Side-chain substitutions in a minibinder against a bacterial protein

The starting design is a helical minibinder of 75 residues, modelled against a bacterial protein of the carboxymuconolactone decarboxylase family. All structures and binding outcomes here are computed, and none is measured.

Target sequence: MKLPDTYRGVNARYPEVARAFQALGDAIHSAGPLTERERRLVKLAIAVGARLEGGVHSNARKCLYSGMQPDEVRQVALLALTTIGFPSMAAALTWIEDVIGSAKAGSHDAAAEPEEP

Starting design: GVAELAAMTDGEFEKAHDYYVGLATDVIAAAGEDDKAALREIRDELKWAYNNKNLELFAEASDAIDKLLDFLDGR

This is the structural model for those sequences.
Amino acid sequence: MKLPDTYRGVNARYPEVARAFQALGDAIHSAGPLTERERRLVKLAIAVGARLEGGVHSNARKCLYSGMQPDEVRQVALLALTTIGFPSMAAALTWIEDVIGSAKAGSHDAAAEPEEP
Amino acid sequence: GVAELAAMTDGEFEKAHDYYVGLATDVIAAAGEDDKAALREIRDELKWAYNNKNLELFAEASDAIDKLLDFLDGR
Repeated sequence: MKLPDTYRGVNARYPEVARAFQALGDAIHSAGPLTERERRLVKLAIAVGARLEGGVHSNARKCLYSGMQPDEVRQVALLALTTIGFPSMAAALTWIEDVIGSAKAGSHDAAAEPEEP
Repeated sequence: GVAELAAMTDGEFEKAHDYYVGLATDVIAAAGEDDKAALREIRDELKWAYNNKNLELFAEASDAIDKLLDFLDGR
């Protein structure tokens, strides 16, 4: 299995830090009563607030894969508006739409779209 | 793992494939140029393993993506 050089480098150079970070994540994930759905939404909201494009992409994809509807995922960005402002909310919403568009293209909704090459 | 994959319906396995290919694509877009080739290789392995119903290879490749995202994004 060939992982990226950056990942391999950090894990090789700082294995105790990498292990501790993973253990911390596991502990936080299980520390309270939030459901998996609630944790997914919170993680997406944090990525939105931190303006992390990659984090918004991956967490939005996780939300959709868990069965959430696209409008539920969009609302996470909208809820951030009054805290992070319109330009930042709009950027996050764009990143969410990137994922929704990708998932929709892969849904094979043949009745709504013709089969093109 | 392999046991999880073996328990999936064809539709569930297709959803898992699309999900992991999408995650790999997200990571590729954010990665430095030197890392993109290795990540594209993992994405190609996911696609090949899915198309050939090679559950062991699919589990290995998807686990690599999960571990990478845990490292990058935190749990």

The binder's second helix lies along the target helix running through His57, Arg61 and Tyr65. Its third and fourth helices meet the target's N-terminal stretch, from Met1 to Val10, and its last residue, Arg75, pairs with target Asp26. Below, target residues are always identified as such, and all others belong to the binder.

1. Which binds more strongly, the starting design or its Asp73 to Ile variant? The variant is predicted to be stronger and becomes the current lead. On the fourth helix, Asp73 hydrogen-bonds to target Ser58, whereas Ile rests against target Gly54, and Leu69 now meets target Ser58. Glycine leaves its backbone exposed, a surface that may suit a nonpolar neighbour better than a charged one.

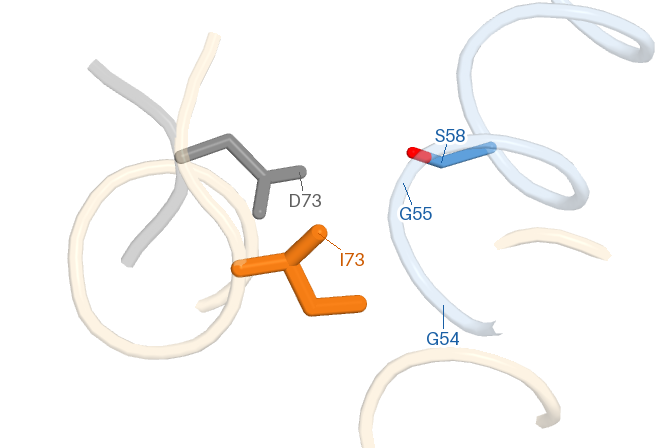
Asp73 to Ile beside target Gly54, Gly55 and Ser58, with the old side chain gray, the new one orange and target residues blue. Here and below, any dashes link polar atoms that lie close in one sampled model; the text counts only contacts that most of the models share.

2. If we swap in Asp35 to Ala and Phe71 to Val, does the binder hold on any differently? Yes, its predicted hold is far weaker, so the lead stays. Asp35, on the third helix, touches target Pro4 and hydrogen-bonds to target Thr6, while Phe71, on the fourth, covers target Thr6, Tyr7 and Val10. The variant cannot be placed reliably. Both smaller side chains probably give up useful contacts, but their effects cannot be separated.

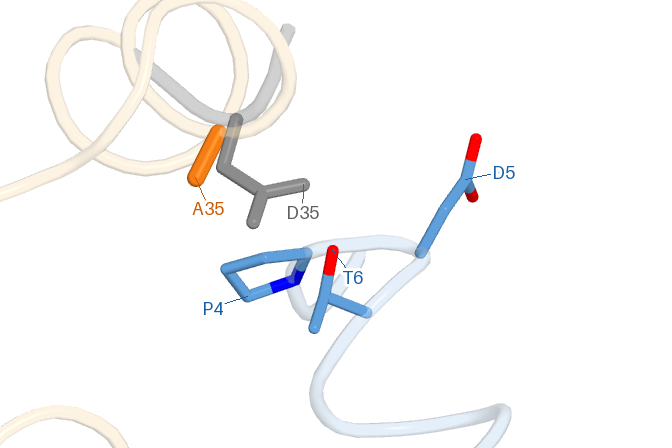
Asp35 to Ala, overlaid on the lead's pose, with target Pro4, Asp5 and Thr6.

3. Is Asp70 to Leu tolerated without loss of affinity? No, predicted affinity falls sharply, and the substitution is dropped. Asp70, on the fourth helix, only grazes target Phe21, yet the variant has no dependable binding position. So slight a contact does not explain the loss.

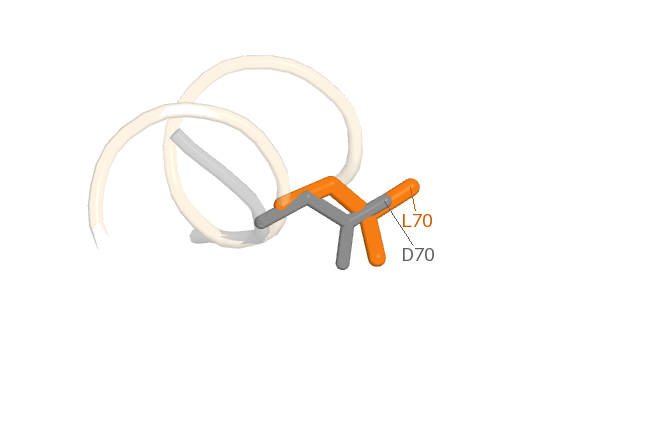
Asp70 to Leu, overlaid on the lead's pose, with no target residue near enough to draw.

4. True or false: the variant with Ala29 to Asn and Ala61 to Val binds less tightly than the current lead? False; it is predicted to bind more tightly, and both substitutions are kept. On the fourth helix, Ala61 hardly reaches target Met1, while Val settles against it and Glu60 loses touch with it. Ile42 also gains contact with target Leu3, and Arg75 with target His29. Position 29, on the second helix, has no lasting contact either way, so hydrophobic packing by Val is the likelier cause, though it is not tested alone.

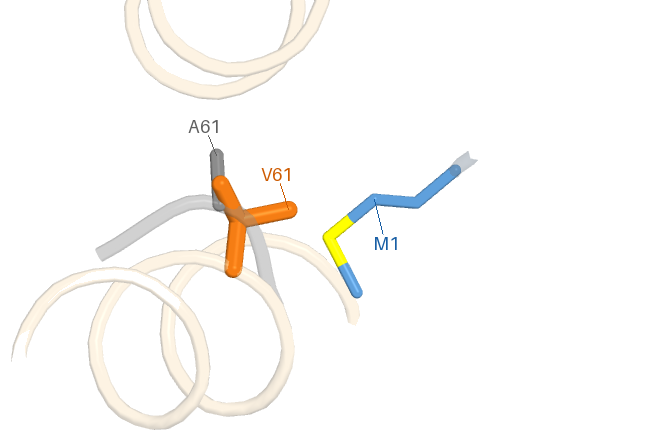
Ala61 to Val beside target Met1.

5. Does Asp26 to Leu, together with Asn29 to Ile, improve binding? No, it makes predicted binding far worse, and neither is kept. Binder Asp26, on the second helix, lies against target His57 and forms a salt bridge with target Arg61, while Asn29 has no stable target partner. The variant's placement is uncertain. Leu cannot form that bridge, a plausible cause, although Ile29 may contribute.

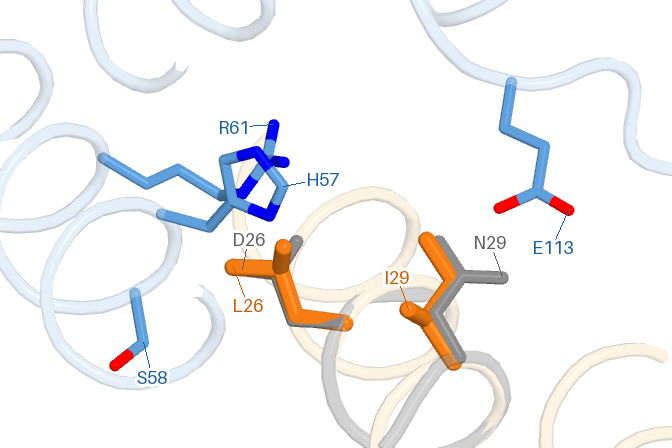
Asp26 to Leu and Asn29 to Ile, overlaid on the lead's pose, with target His57, Ser58, Arg61 and Glu113.

6. Is the variant with Tyr19 to Phe and Leu69 to Val worth pursuing? Yes, it is predicted to bind better and becomes the current lead. On the second helix, Phe19 meets target Arg61, Lys62 and Tyr65 just as Tyr does, so the hydroxyl seems dispensable. On the fourth, Leu69 presses against target Ser58, whereas the shorter Val only skims target Ser58 and Lys62. These contacts do not reveal which substitution helps, or why.

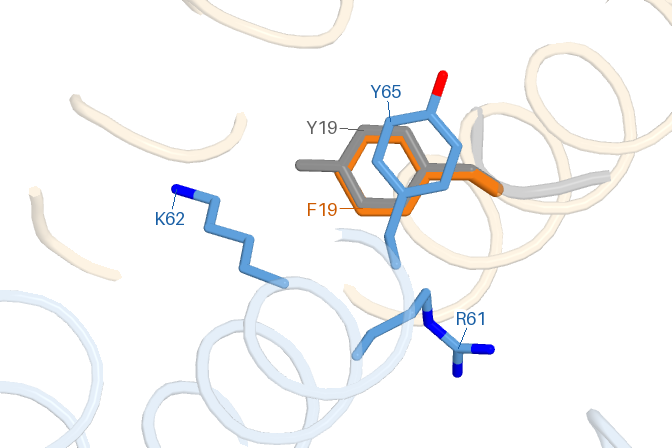
Tyr19 to Phe beside target Arg61, Lys62 and Tyr65.

7. Ranking Leu39 to Phe against the current lead, which binds more strongly? The lead does in the prediction, so Leu stays. Either side chain touches target Pro4 from the third helix, but with Phe, Asp35 loses its hydrogen bonds to target Thr6 and the backbone of target Asp5, and Ile42 leaves target Leu3. The bulkier ring may push its neighbours off the target.

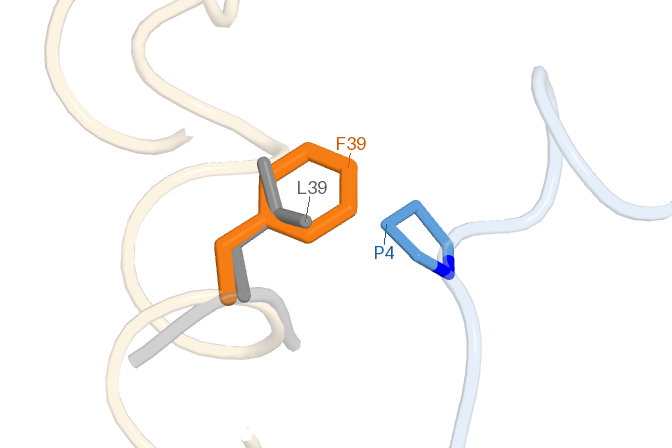
Leu39 to Phe beside target Pro4.

8. If we swap in His17 to Ser, does the binder's hold change? Not really; it is predicted to be about the same, and the lead stands. His17, on the second helix, touches and hydrogen-bonds to target His108, while Ser makes no regular contact. Meanwhile Phe71 trades target Val10 for target Ala18, Phe21 and Gln22. Either the histidine contact is worth little or this shift compensates.

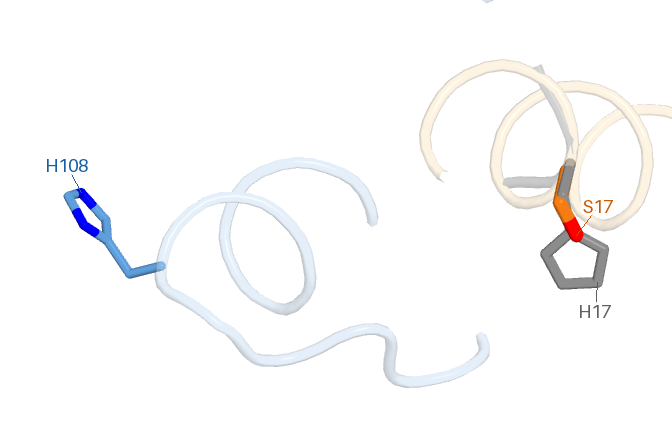
His17 to Ser with target His108.

9. Is Asp26 to Ser tolerated without loss of affinity? No, much of the predicted affinity is lost, and Asp stays. No trustworthy arrangement of the complex emerges. Ser is polar but short and uncharged, so it cannot replace the salt bridge to target Arg61 and may not reach target His57. Together with the Leu variant, this suggests that the position needs its carboxylate.

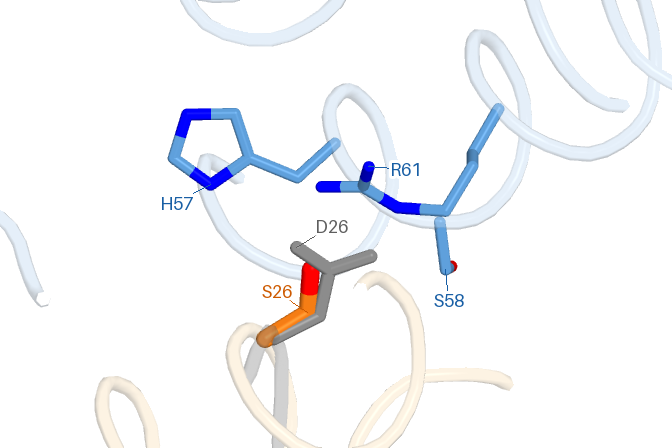
Asp26 to Ser, overlaid on the lead's pose, with target His57, Ser58 and Arg61.

10. True or false: the Asp18 to Val variant binds less tightly than the current lead? False; computed binding is roughly equal, and the lead is unchanged. Asp18, on the second helix, hydrogen-bonds to target His108. Val has no persistent contact, while Ile73 picks up target Ser58. Again, a bond to this histidine appears expendable.

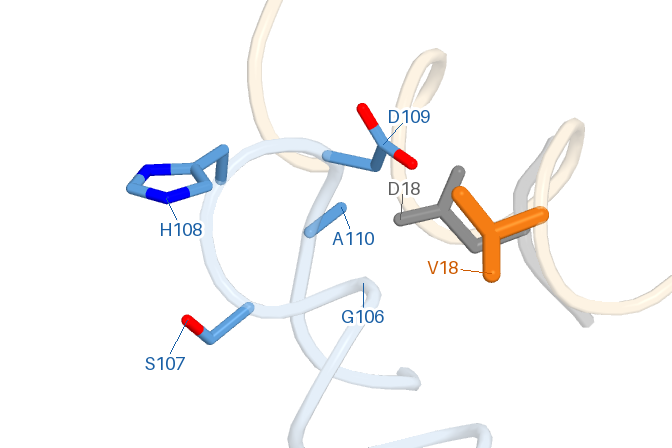
Asp18 to Val with target Gly106 through Ala110, including His108.

11. Does Glu45 to Ile improve binding? No, modelled binding is far worse, so Glu stays. Glu45 rests on target Met1 from the third helix, and the Ile variant cannot be positioned with confidence. A hydrophobic residue might seem a natural partner for methionine, but the branched Ile may lack the reach and flexibility of Glu, or the charge may matter.

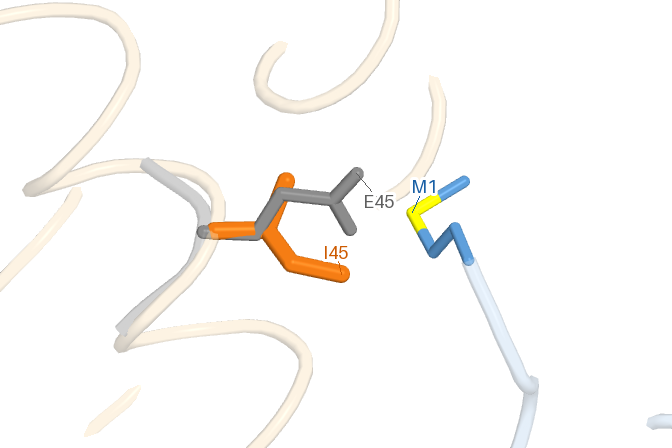
Glu45 to Ile, overlaid on the lead's pose, with target Met1.

12. Is the Asp35 to Leu variant worth pursuing? No, it is predicted to bind far worse and is set aside. Asp35 sits against target Pro4 and hydrogen-bonds to target Thr6 and the backbone of target Asp5, whereas Leu merely brushes target Thr6. A carboxylate suits the start of a helix, where backbone NH groups lack partners, and Leu probably fails because its side chain accepts no hydrogen bonds.

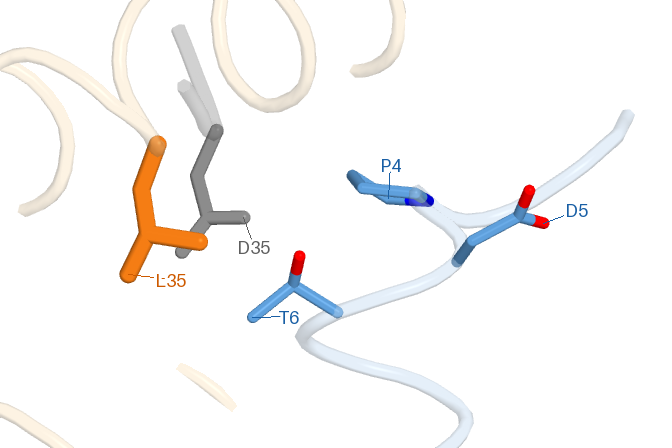
Asp35 to Leu beside target Pro4, Asp5 and Thr6.

13. Which binds more strongly, the current lead or a variant with His17 to Gln and Tyr50 to Leu? The lead, by a wide predicted margin, and it stays. His17 bonds to target His108, Tyr50 on the third helix has no consistent target contact, and the variant's pose is unresolved. Since Ser is tolerated at position 17, Tyr50 may be supporting the binder's own fold, but neither substitution is isolated.

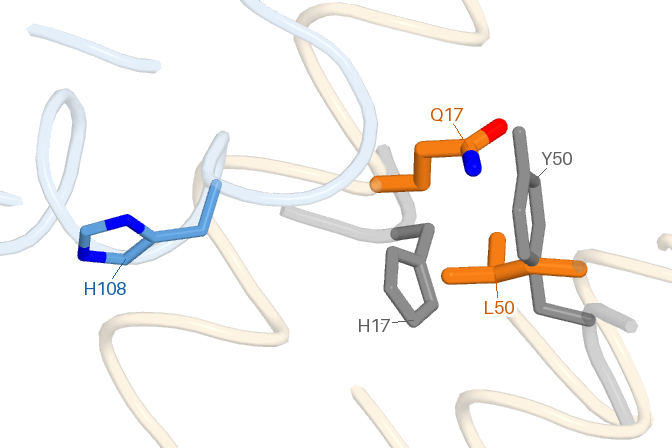
His17 to Gln and Tyr50 to Leu, with target His108.

14. If we swap in Leu72 to Tyr, does the binder hold on any differently? Yes, it is predicted to hold on better, and this becomes the current lead. From the fourth helix, Leu72 scarcely reaches target Pro4, while Tyr lies against target Pro4 and Tyr7. Aromatic rings pack well with proline and with each other, which likely explains the gain. Ile73 also adds target Ser58 and Arg75 adds target Phe21, although Asp35 loses its bond to the backbone of target Asp5.

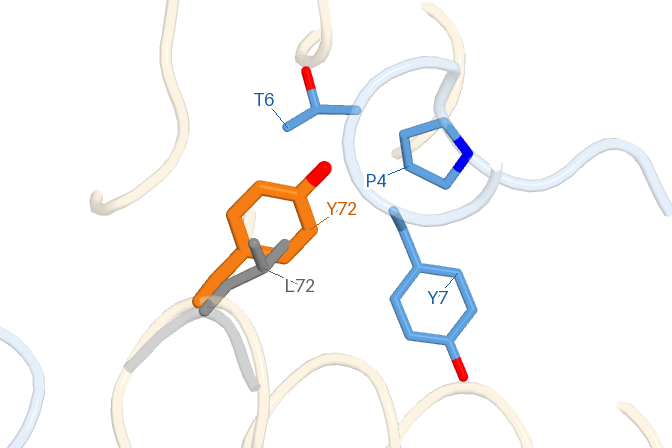
Leu72 to Tyr beside target Pro4, Thr6 and Tyr7.

15. Is Lys15 to Arg tolerated without loss of affinity? Yes, with predicted affinity about unchanged, though it is not carried forward. Lys15, on the second helix, is only just in touch with target Tyr65. Arg leans on that residue and hydrogen-bonds to its backbone, while Arg75 loses target Phe21. The changes may cancel, or the new bond may offer little over bonding to water.

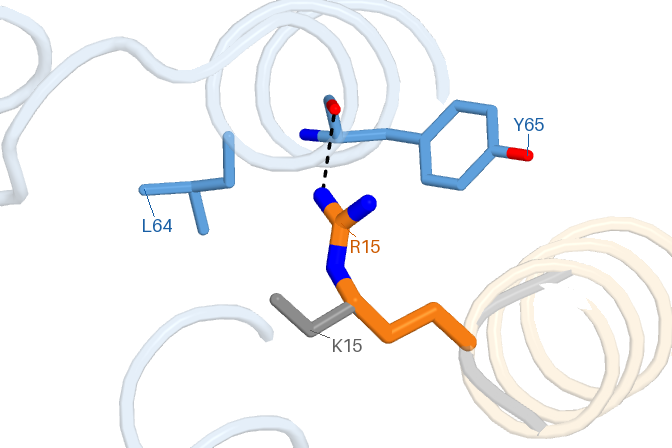
Lys15 to Arg beside target Leu64 and Tyr65.

16. True or false: the variant with Leu23 to Glu and Val61 to Tyr binds less tightly than the current lead? False; predicted binding is roughly equal, and the lead remains. On the second helix, Glu23 keeps Leu's contacts with target Ser58 and Arg61, adding a hydrogen bond to the first and a salt bridge to the second. Tyr61, like Val, meets target Met1. Binder Asp26 gains a hydrogen bond to target His57 and Asp35 regains the backbone of target Asp5, but Glu45 leaves target Met1 and Ile73 leaves target Ser58. Lost packing and the cost of stripping water from Glu may offset the new bonds.

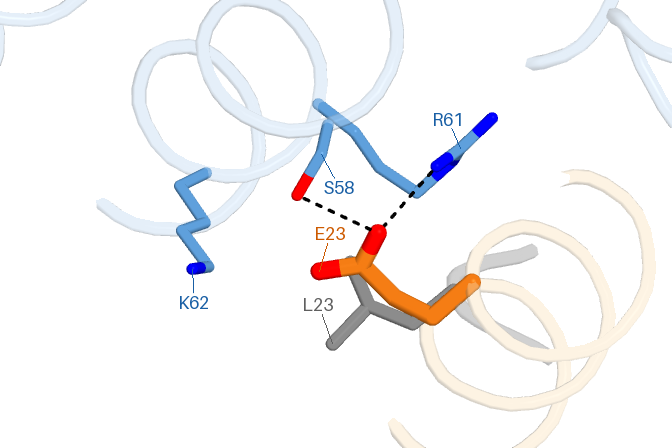
Leu23 to Glu beside target Ser58, Arg61 and Lys62.

17. Does Asp35 to Glu, together with Leu68 to His, improve binding? No, it makes predicted binding worse, and neither is kept. Glu35 preserves the hydrogen bonds to target Thr6 but leans on that residue instead of target Pro4. On the fourth helix, His68 retains target Tyr7 but exchanges Leu's contact with target Pro4 for a hydrogen bond to target Asp5. Ala38 and Leu39 also leave the proline. Uncovering it may outweigh gains such as a salt bridge from Glu41 to target Lys2, and either substitution could be responsible.

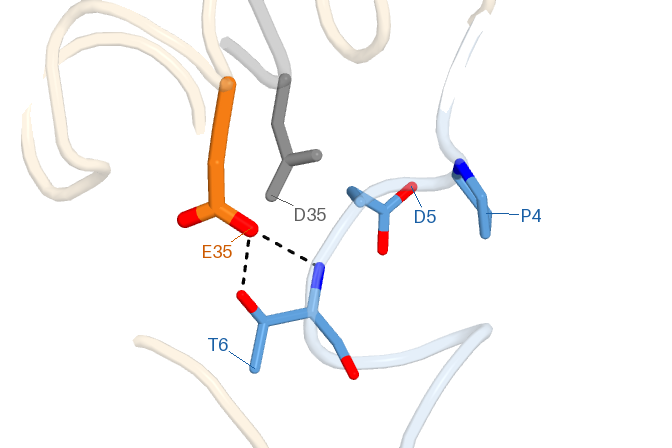
Asp35 to Glu beside target Pro4, Asp5 and Thr6.

The best design in the series is variant 14, which is predicted to bind far better than the start and has a confidently modelled interface. It carries Tyr19 to Phe, Ala29 to Asn, Ala61 to Val, Leu69 to Val, Leu72 to Tyr and Asp73 to Ile.

Final design: GVAELAAMTDGEFEKAHDFYVGLATDVINAAGEDDKAALREIRDELKWAYNNKNLELFAEVSDAIDKLVDFYIGR

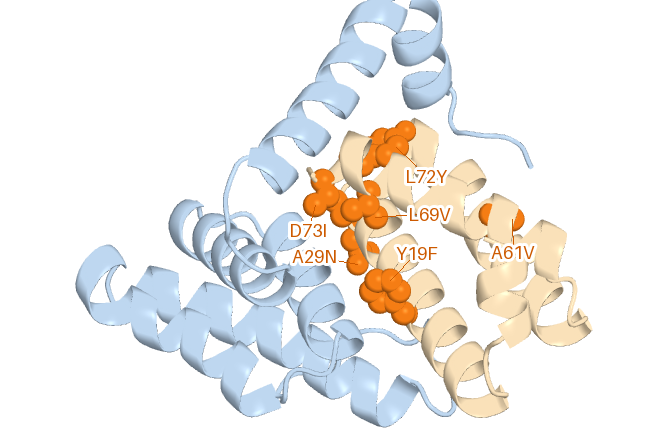
The whole final complex, with the target pale blue, the binder pale orange and side chains that differ from the start as orange spheres.

Against this target, the predictions favor a closely fitted, mostly nonpolar surface around the N-terminal stretch. Ala38, Leu39, Leu68 and Tyr72 surround target Pro4, the rings of Phe71 and Tyr72 meet target Tyr7, and Ile42, Glu45, Val61 and Ala64 gather at target Met1. Along the target helix from Gly54 to Tyr65, they favor an aromatic ring at binder position 19 and a nonpolar side chain at 73, while 23 seems to accept Leu or Glu. Two binder aspartates appear to anchor these patches, Asp26 at target Arg61 and Asp35 at target Thr6.

The predictions give little reward for hydrogen bonds to target His108 or for extra polar contacts from positions 15 and 23. They argue against removing either anchoring carboxylate, crowding position 39 with a ring, or trading the packing around target Pro4 for polar bonds. They also disfavor Ile at 45 and Leu at 70, so an acidic residue with little target contact should not be assumed safe to make hydrophobic.